# Mutants of an antibody Fv against an LprI-like domain

The target is a lysozyme inhibitor LprI-like N-terminal domain-containing protein from Bacteroidota.

Target sequence: MAQRMKIDNTIVGMNKAIQEMSSAYDQLLNKYYNRLLKLLKPQDKATLVTTQKDWLQFRDTESKLIRTLSKDEYSGGGTIKSNIITSSYADLVVKRCIDIFNYYNNIVQSSK

Starting Fv, numbered sequentially along each chain: VH: EVQLVQSGAEVKKPGESLRISCKGSGYNINHYYISWVRQMPGKGLEWMGRIHLSDSDTNYSPSFQGHVTLSADKSISTAYLQWSSLKASDTAIYYCARQPGLGISELDSWGQGTLVTVSS VL: DIQMTQSPSSLSASVGDRVTITCRASQSIDYNLNWYQQKPGKAPKLLIYAALFRESGVPSRFSGRLSGTDFTLTISSLQPEDFATYYCQQGESPAHTFGQGTKVEIK

Predicted structure:
């Protein structure tokens, strides 16, 4: 009883920490996307808007694929599956945030 | 299919409390903001605020700050709009709508609306 | 807060007419402007996003344009099903302010 409750709390704690990290990068992505958008000339803003819309669609379909591949028939099951799904989502958002920041930073650095 | 289903119409008296709901399906609601929009009888749309279901990150319109409370229960994919003390001027249709965030501002899916009538 | 001034408040037009609706933002909002269509008794529906782009399923007669802080929605050839109220909404600030609305009536 006590050991099972300790294991359950550890898994819940890991998921919470992963979600808090993902939410922070969501906010950072929003910040640097809007900064990048403001730096672009009008004809080039459309490219960024389109690319971000397409990335959202990719994020949603990739998240669905990750959930599909986490089924017992492909992964063997277990309680750690929710952590894998949450972590994989966070990875998508973190990578996009880093890419958008680098696009922004490269423009800022080049104009110095 | 993305769907937002709101709780049913409400008839209330001034001073009563109320909580209405917006339940999402067909997508992972925890990845999105839910915005609330008021439409008073014969009037336009008014943005009230939004909440992100993953962490309850909340933004209020200055006109509604302190007047309503936004909350969520991510375990059942549900967002809530709540009044502690209704006024007759709260009579309106209340919509919930989905916003992706991540630099994307449009409200791409809408609930059917909840009519709230406040009269003595 | 960013104010959106929408005009006209209403208009009457015939089927086949070209209709133009204007929103002005009180400050720069770049391309962060969305247009919605609302028919009586129905929830609003996204029509145009990022000032220029039609949402999936929106007919090509609908188009958006901008110049500075002035935004327009144009219906090139008004159809009977276009009788509705149209709203602009800025997405630059978190407070996502709406315009007052434009009611389009068929003569």
């Amino acid at each position: 009883m006590a050991q099972r409750m300790k294991i359950d709390n550890t898994i819940v704690g890991m998921n919470k920490a992963i979600q808090e990290m993902s939410s922070a990068y969501d906010q950072l992505l929003n910040k640097y996307y809007n900064r990048l958008l403001k730096l672009l000339k009008p004809q080039d803003k459309a490219t960024l808007v389109t690319t971000q819309k397409d990335w959202l669609q990719f994020r949603d379909t990739e998240s669905k694929l990750i959930r599909t591949l986490s089924k017992d028939e492909y992964s063997g099951g277990g309680t750690i599956k929710s952590n894998i799904i949450t972590s994989s989502y966070a990875d998508l958002v973190v990578k996009r945030c880093i890419d958008i920041f680098n696009y922004y930073n490269n423009i800022v650095q080049s104009s110095k | 299919e993305v769907q937002l289903v709101q709780s049913g119409a409400e008839v209330k008296k001034p001073g009563e409390s109320l909580r209405i709901s917006c339940k999402g399906s067909g997508y992972n609601i925890n990845h999105y903001y839910i915005s609330w929009v008021r439409q008073m009888p014969g009037k336009g749309l008014e943005w009230m605020g939004r909440i992100h279901l993953s962490d309850s990150d909340t933004n209020y319109s200055p006109s509604f700050q302190g007047h309503v409370t936004l909350s969520a229960d991510k375990s059942i994919s549900t967002a809530y709009l709540q009044w502690s003390s209704l006024k007759a001027s709260d009579t309106a249709i209340y919509y919930c709508a989905r916003q992706p965030g991540l630099g994307i501002s449009e409200l791409d899916s809408w609930g059917q609306g909840t009519l709230v009538t406040v009269s003595s | 807060d960013i104010q959106m001034t929408q005009s006209p408040s209403s208009l009457s037009a015939s089927v086949g007419d070209r209709v133009t609706i204007t929103c002005r933002a009180s400050q720069s909002i770049d391309y962060n402007l969305n247009w919605y269509q609302q028919k009586p008794g129905k929830a609003p529906k996204l029509l145009i996003y990022a000032a220029l782009f039609r949402e999936s399923g929106v007919p090509s007669r609908f188009s958006g344009r901008l110049s500075g802080t002035d935004f327009t929605l144009t219906i090139s050839s008004l159809q009977p099903e276009d009788f509705a109220t149209y709203y602009c909404q800025q997405g630059e600030s978190p407070a996502h302010t709406f315009g007052q609305g434009t009611k389009v009536e068929i003569k």

All structures and outcomes here are computational predictions, not laboratory measurements.

1. Heavy-chain Y32->L and light-chain F53->E replace a tyrosine hydrogen-bonded to target R59 and D60 and a phenylalanine resting on target A46 and V49. Predicted affinity falls sharply, and the starting design stays. No reliable binding arrangement emerges. Leucine cannot make those hydrogen bonds and glutamate suits a nonpolar patch poorly, so either could be responsible.

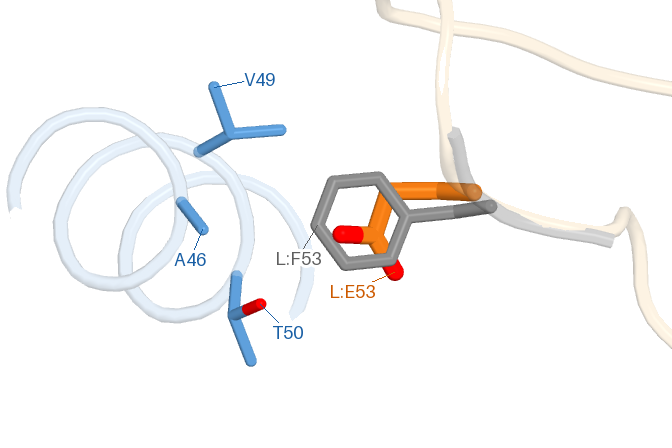
Light-chain F53->E on the earlier pose by target A46, V49 and T50, with old side chains gray, new ones orange and target residues blue. Each close-up shows one of several predicted models, with close polar atoms joined by dashes; the text counts only contacts that most of the models share.

2. Light-chain Y49->F, F53->H and E92->K alter contacts with target K53, the A46/V49 patch and K38, respectively. This mutant is predicted to underperform the starting design badly and is dropped. Its placement is uncertain. Turning a salt bridge to K38 into a pair of positive charges is one plausible cause.

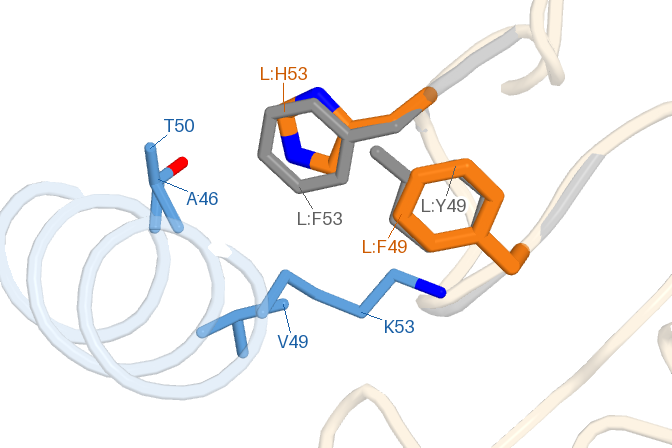
Light-chain F53->H and Y49->F on the earlier pose, by target A46, V49, T50 and K53.

3. Heavy-chain N30->T, H31->N and D57->Y come together. N30 has no lasting contact, H31 lies against target Y89, and D57 grazes target Q27. The modelled grip tightens, making this the best design so far. Heavy-chain N31 hydrogen-bonds to Y89 and reaches target R59, Y57 covers target S23 and Q27, and T30 stays free. The broader contact probably helps, though no mutation is isolated.

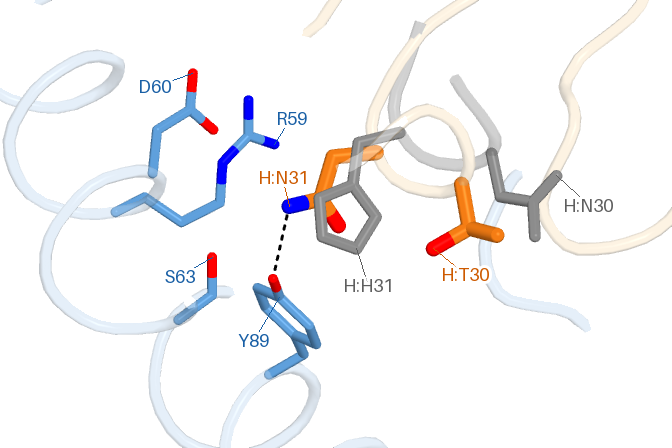
Heavy-chain H31->N and N30->T by target R59, D60, S63 and Y89.

4. Heavy-chain I104->M changes a CDR-H3 residue lying on target Q52, K53 and L56, while light-chain N32->Q lengthens one that just brushes target N34. Estimated affinity exceeds that of mutant 3, and both are kept. Methionine retains the same partners, and glutamine hydrogen-bonds to N34. Either that bond or the fit of the flexible methionine may account for the gain.

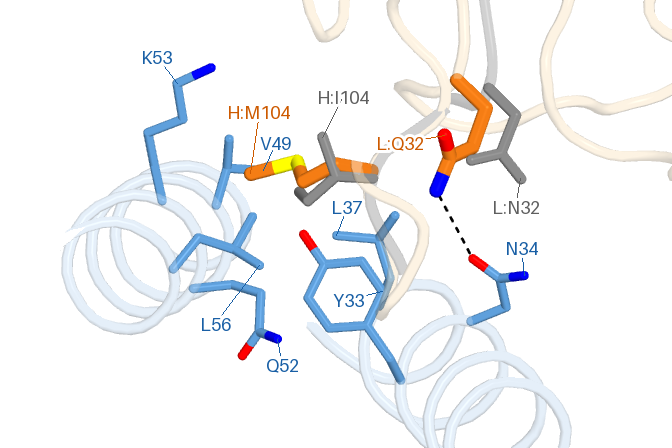
Heavy-chain I104->M and light-chain N32->Q by target N34, Q52, K53 and L56.

5. Heavy-chain N28->T alters a CDR-H1 residue in faint contact with target S63 and R67. Predicted affinity is essentially flat, so mutant 4 stays. Threonine settles against S63, which also gains a hydrogen bond from heavy-chain N31, apparently to little effect.

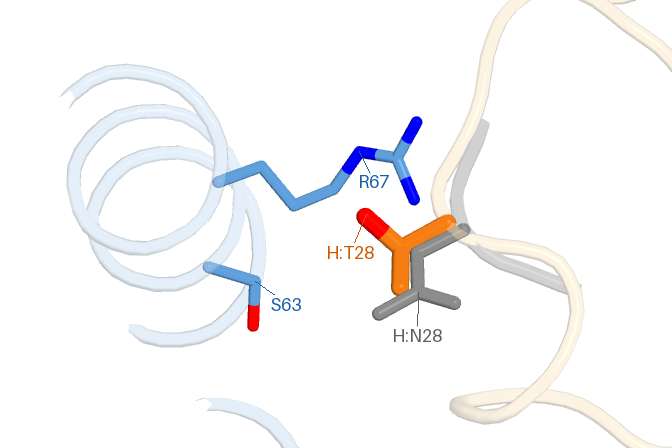
Heavy-chain N28->T by target S63 and R67.

6. Light-chain D30->I replaces an aspartate that touches target L37 and K38 and forms a salt bridge with target K45. The mutant is predicted to perform much like the best design so far and is not adopted. Isoleucine keeps the first two contacts, and its nonpolar surface may offset the lost bridge.

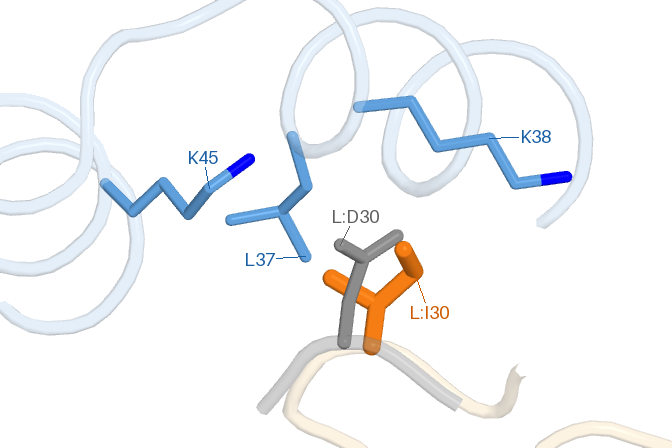
Light-chain D30->I by target L37, K38 and K45.

7. Heavy-chain L102->G removes a CDR-H3 side chain nestled against target D26, L29, W55 and L56. The computed grip is tighter, and this becomes the best design so far. The backbone still hydrogen-bonds to target D26 and Q52. Nearby, heavy-chain N28 gains target S63 and Y89, while N31 trades Y89 for a backbone bond to target R59. Losing hydrophobic contact usually costs binding, but glycine may let the loops seat more comfortably.

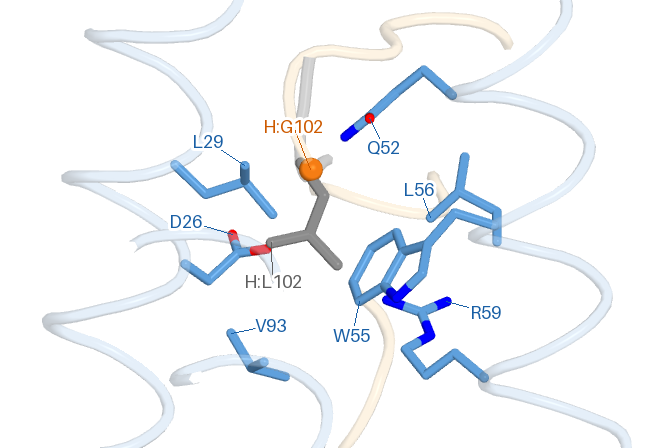
Heavy-chain L102->G by target D26, L29, Q52, W55 and L56.

8. Heavy-chain Y57->F removes the hydroxyl from a residue hydrogen-bonded to target Q27. Light-chain D30->Y replaces the salt-bridge partner of target K38 and K45, and light-chain Y49->F alters a contact with target K53. Estimated affinity is lower, and mutant 7 stays. Heavy-chain F57 shifts to target S23, light-chain Y30 hydrogen-bonds to target R35, and light-chain F49 adds target V49. These gains may not repay the lost polar bonds.

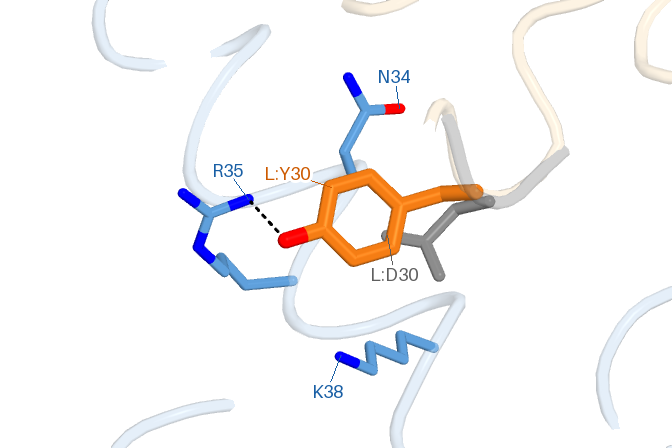
Light-chain D30->Y by target N34, R35 and K38, with the old binder laid onto the new pose.

9. Heavy-chain D55->N neutralizes a CDR-H2 aspartate that touches target E20 and hydrogen-bonds to target S23. Predicted affinity goes down, and the mutation is dropped. Asparagine keeps the S23 bond but loses E20. Removing a negative charge beside a glutamate might be expected to help, so the contacts do not readily explain the decline.

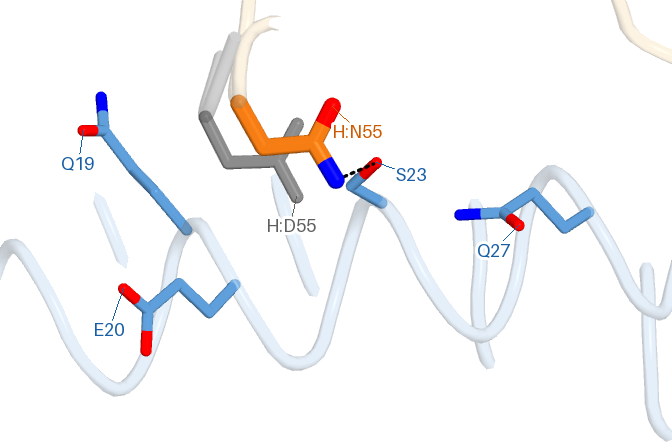
Heavy-chain D55->N by target Q19, E20, S23 and Q27.

10. Heavy-chain N31->V and G101->A join light-chain Y31->K. The asparagine hydrogen-bonds to target R59, D60 and S63, the glycine skims target D26 and L56, and the tyrosine lies on target K45. The mutant is predicted to fall far behind the best design so far and is discarded. Valine keeps only the R59 contacts, alanine adds little, and lysine sits against K45. Lost hydrogen bonds and charge repulsion are both likely costs.

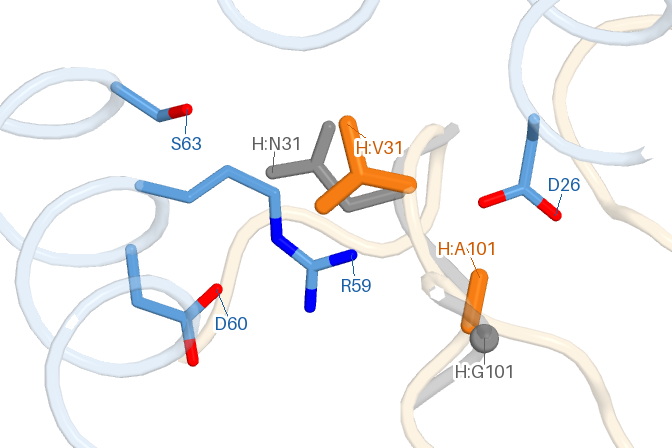
Heavy-chain N31->V and G101->A by target D26, R59, D60 and S63.

11. Heavy-chain G103->D alters a glycine close to target N30, Y33 and N34. Light-chain Y31->F and Q32->R change the partners of target K45 and N34, respectively. The predicted grip is much looser, and mutant 7 stays. The complex cannot be modelled with confidence, so it is only a guess that the added bulk and charge fit poorly near N34.

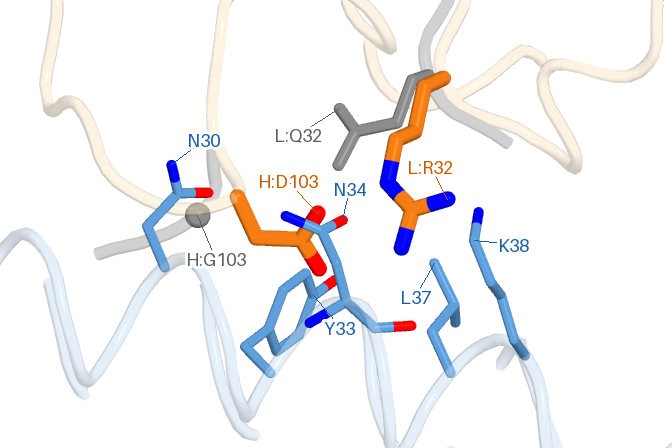
Heavy-chain G103->D and light-chain Q32->R on the earlier pose, by target N30, Y33, N34 and K38.

12. Heavy-chain Y32->V, S54->R and G101->D replace a hydrogen-bond partner of target D60, a serine just reaching target Q19 and S23, and the glycine near target D26. Estimated affinity is far lower, and none is kept. Arginine bridges to D26 and bonds to target Y89, but valine loses D60 and the new aspartate sits near the like-charged D26. Those penalties probably outweigh the new bonds.

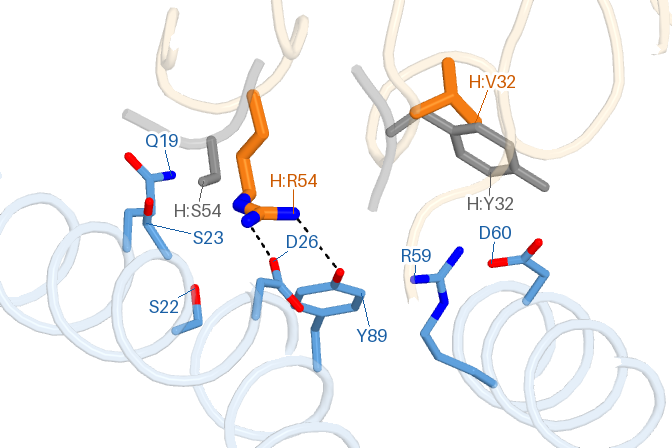
Heavy-chain S54->R and Y32->V by target D26, R59, D60 and Y89.

13. Heavy-chain S54->G removes that lightly engaged serine side chain alone. Predicted affinity is about level, so mutant 7 stays. Glycine still grazes target Q19, suggesting that the serine side chain contributes little.

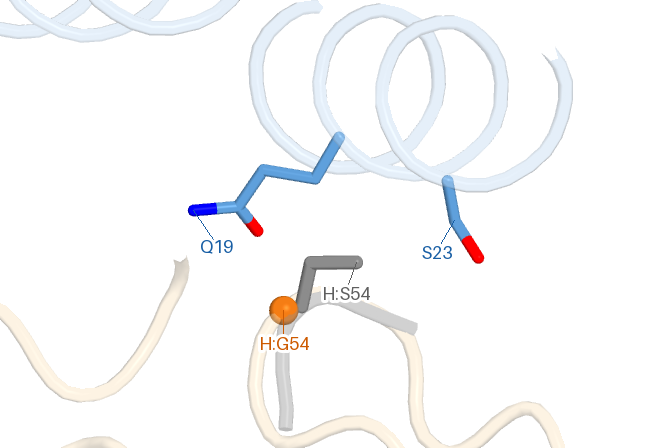
Heavy-chain S54->G by target Q19 and S23.

14. Heavy-chain Y57->I and G103->F replace the tyrosine bonded to target Q27 and the glycine near target N30, Y33 and N34. The mutant is predicted to do far worse than the best design so far and is dropped. Isoleucine hardly reaches Q27, while phenylalanine presses against target L29, N30, Y33, Q52, W55 and L56. Contacts also vanish at heavy-chain N28 and D55, so the ring may displace the binder, although the lost tyrosine could matter as much.

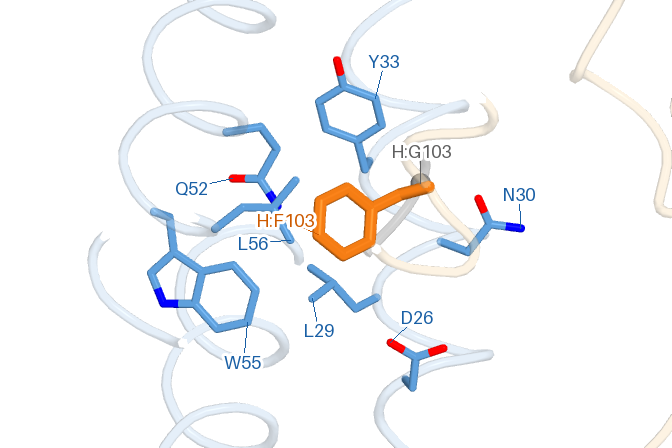
Heavy-chain G103->F by target L29, N30, Y33, Q52, W55 and L56.

15. Light-chain Q32->N, E92->L and A95->P come together. Q32 hydrogen-bonds to target N34, E92 forms a salt bridge with target K38, and A95 has no lasting contact. The modelled grip tightens, making this the best design so far. The restored asparagine also bonds to N34, leucine lies against N34, and proline stays off the target. The new packing or a stiffer CDR-L3 may more than replace the salt bridge.

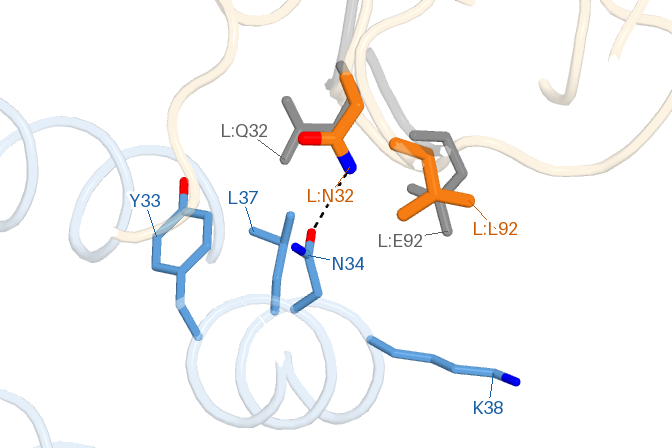
Light-chain Q32->N and E92->L by target Y33, N34, L37 and K38.

16. Heavy-chain N28->P replaces a residue resting on target S63 and Y89, and heavy-chain G102->L restores leucine where only the backbone bonds to target D26 and Q52. Estimated affinity is below that of mutant 15, and both are dropped. Proline touches target D60 and S63, and leucine regains its hydrophobic contacts, but hydrogen bonds from heavy-chain K74 to target Q19 and P100 to target R59 disappear. This agrees with mutant 7 in favoring glycine, though the proline may share the blame.

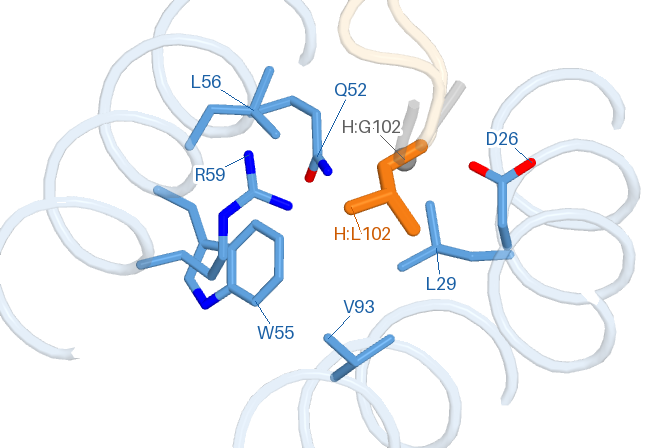
Heavy-chain G102->L by target D26, L29, Q52, W55 and L56.

Mutant 15 is the best design overall, with a confidently modelled interface and predicted binding far better than at the start. It carries heavy-chain N30->T, H31->N, D57->Y, L102->G and I104->M, and light-chain E92->L and A95->P.

Final sequence: VH: EVQLVQSGAEVKKPGESLRISCKGSGYNITNYYISWVRQMPGKGLEWMGRIHLSDSYTNYSPSFQGHVTLSADKSISTAYLQWSSLKASDTAIYYCARQPGGGMSELDSWGQGTLVTVSS VL: DIQMTQSPSSLSASVGDRVTITCRASQSIDYNLNWYQQKPGKAPKLLIYAALFRESGVPSRFSGRLSGTDFTLTISSLQPEDFATYYCQQGLSPPHTFGQGTKVEIK

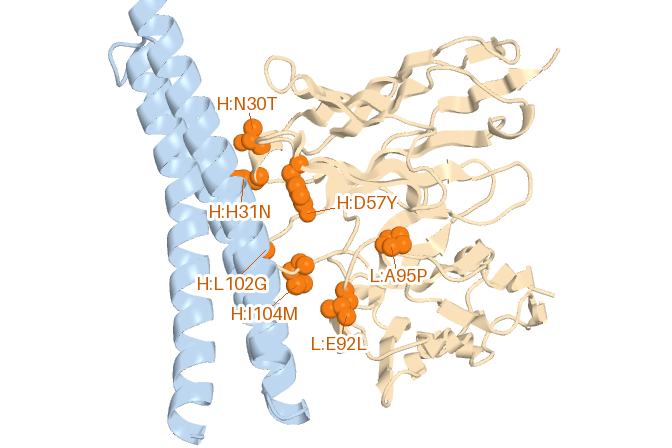
The final complex, with the target pale blue, the binder pale orange and side chains that differ from the start as orange spheres.

The predictions favor a binder that meets this helical surface with well-placed polar groups and a compact CDR-H3. On the heavy chain, that means N31 and Y32 hydrogen-bonding to target R59, D60 and S63, aspartate at 55 by target S23, and tyrosine at 57 on target Q27. Glycine at 102 keeps its backbone bonds to target D26 and Q52, while M104 covers target Y33 and L56 and E106 pairs with target K53. On the light chain, the favored design places aromatic Y31, Y49 and F53 against target K45, K53 and A46/V49, with an amide at 32 and leucine at 92 around target N34. Heavy-chain 28 and 54 and light-chain 30 each tolerate a substitution.

The predictions disfavor leucine at heavy-chain 102 and asparagine at 55. Less certainly, because the mutations came in groups, they argue against side chains at heavy-chain 101 and 103, loss of the tyrosines at heavy-chain 32 and 57, and like charges beside target D26, K38 or K45. Added contact alone does not ensure better predicted binding here.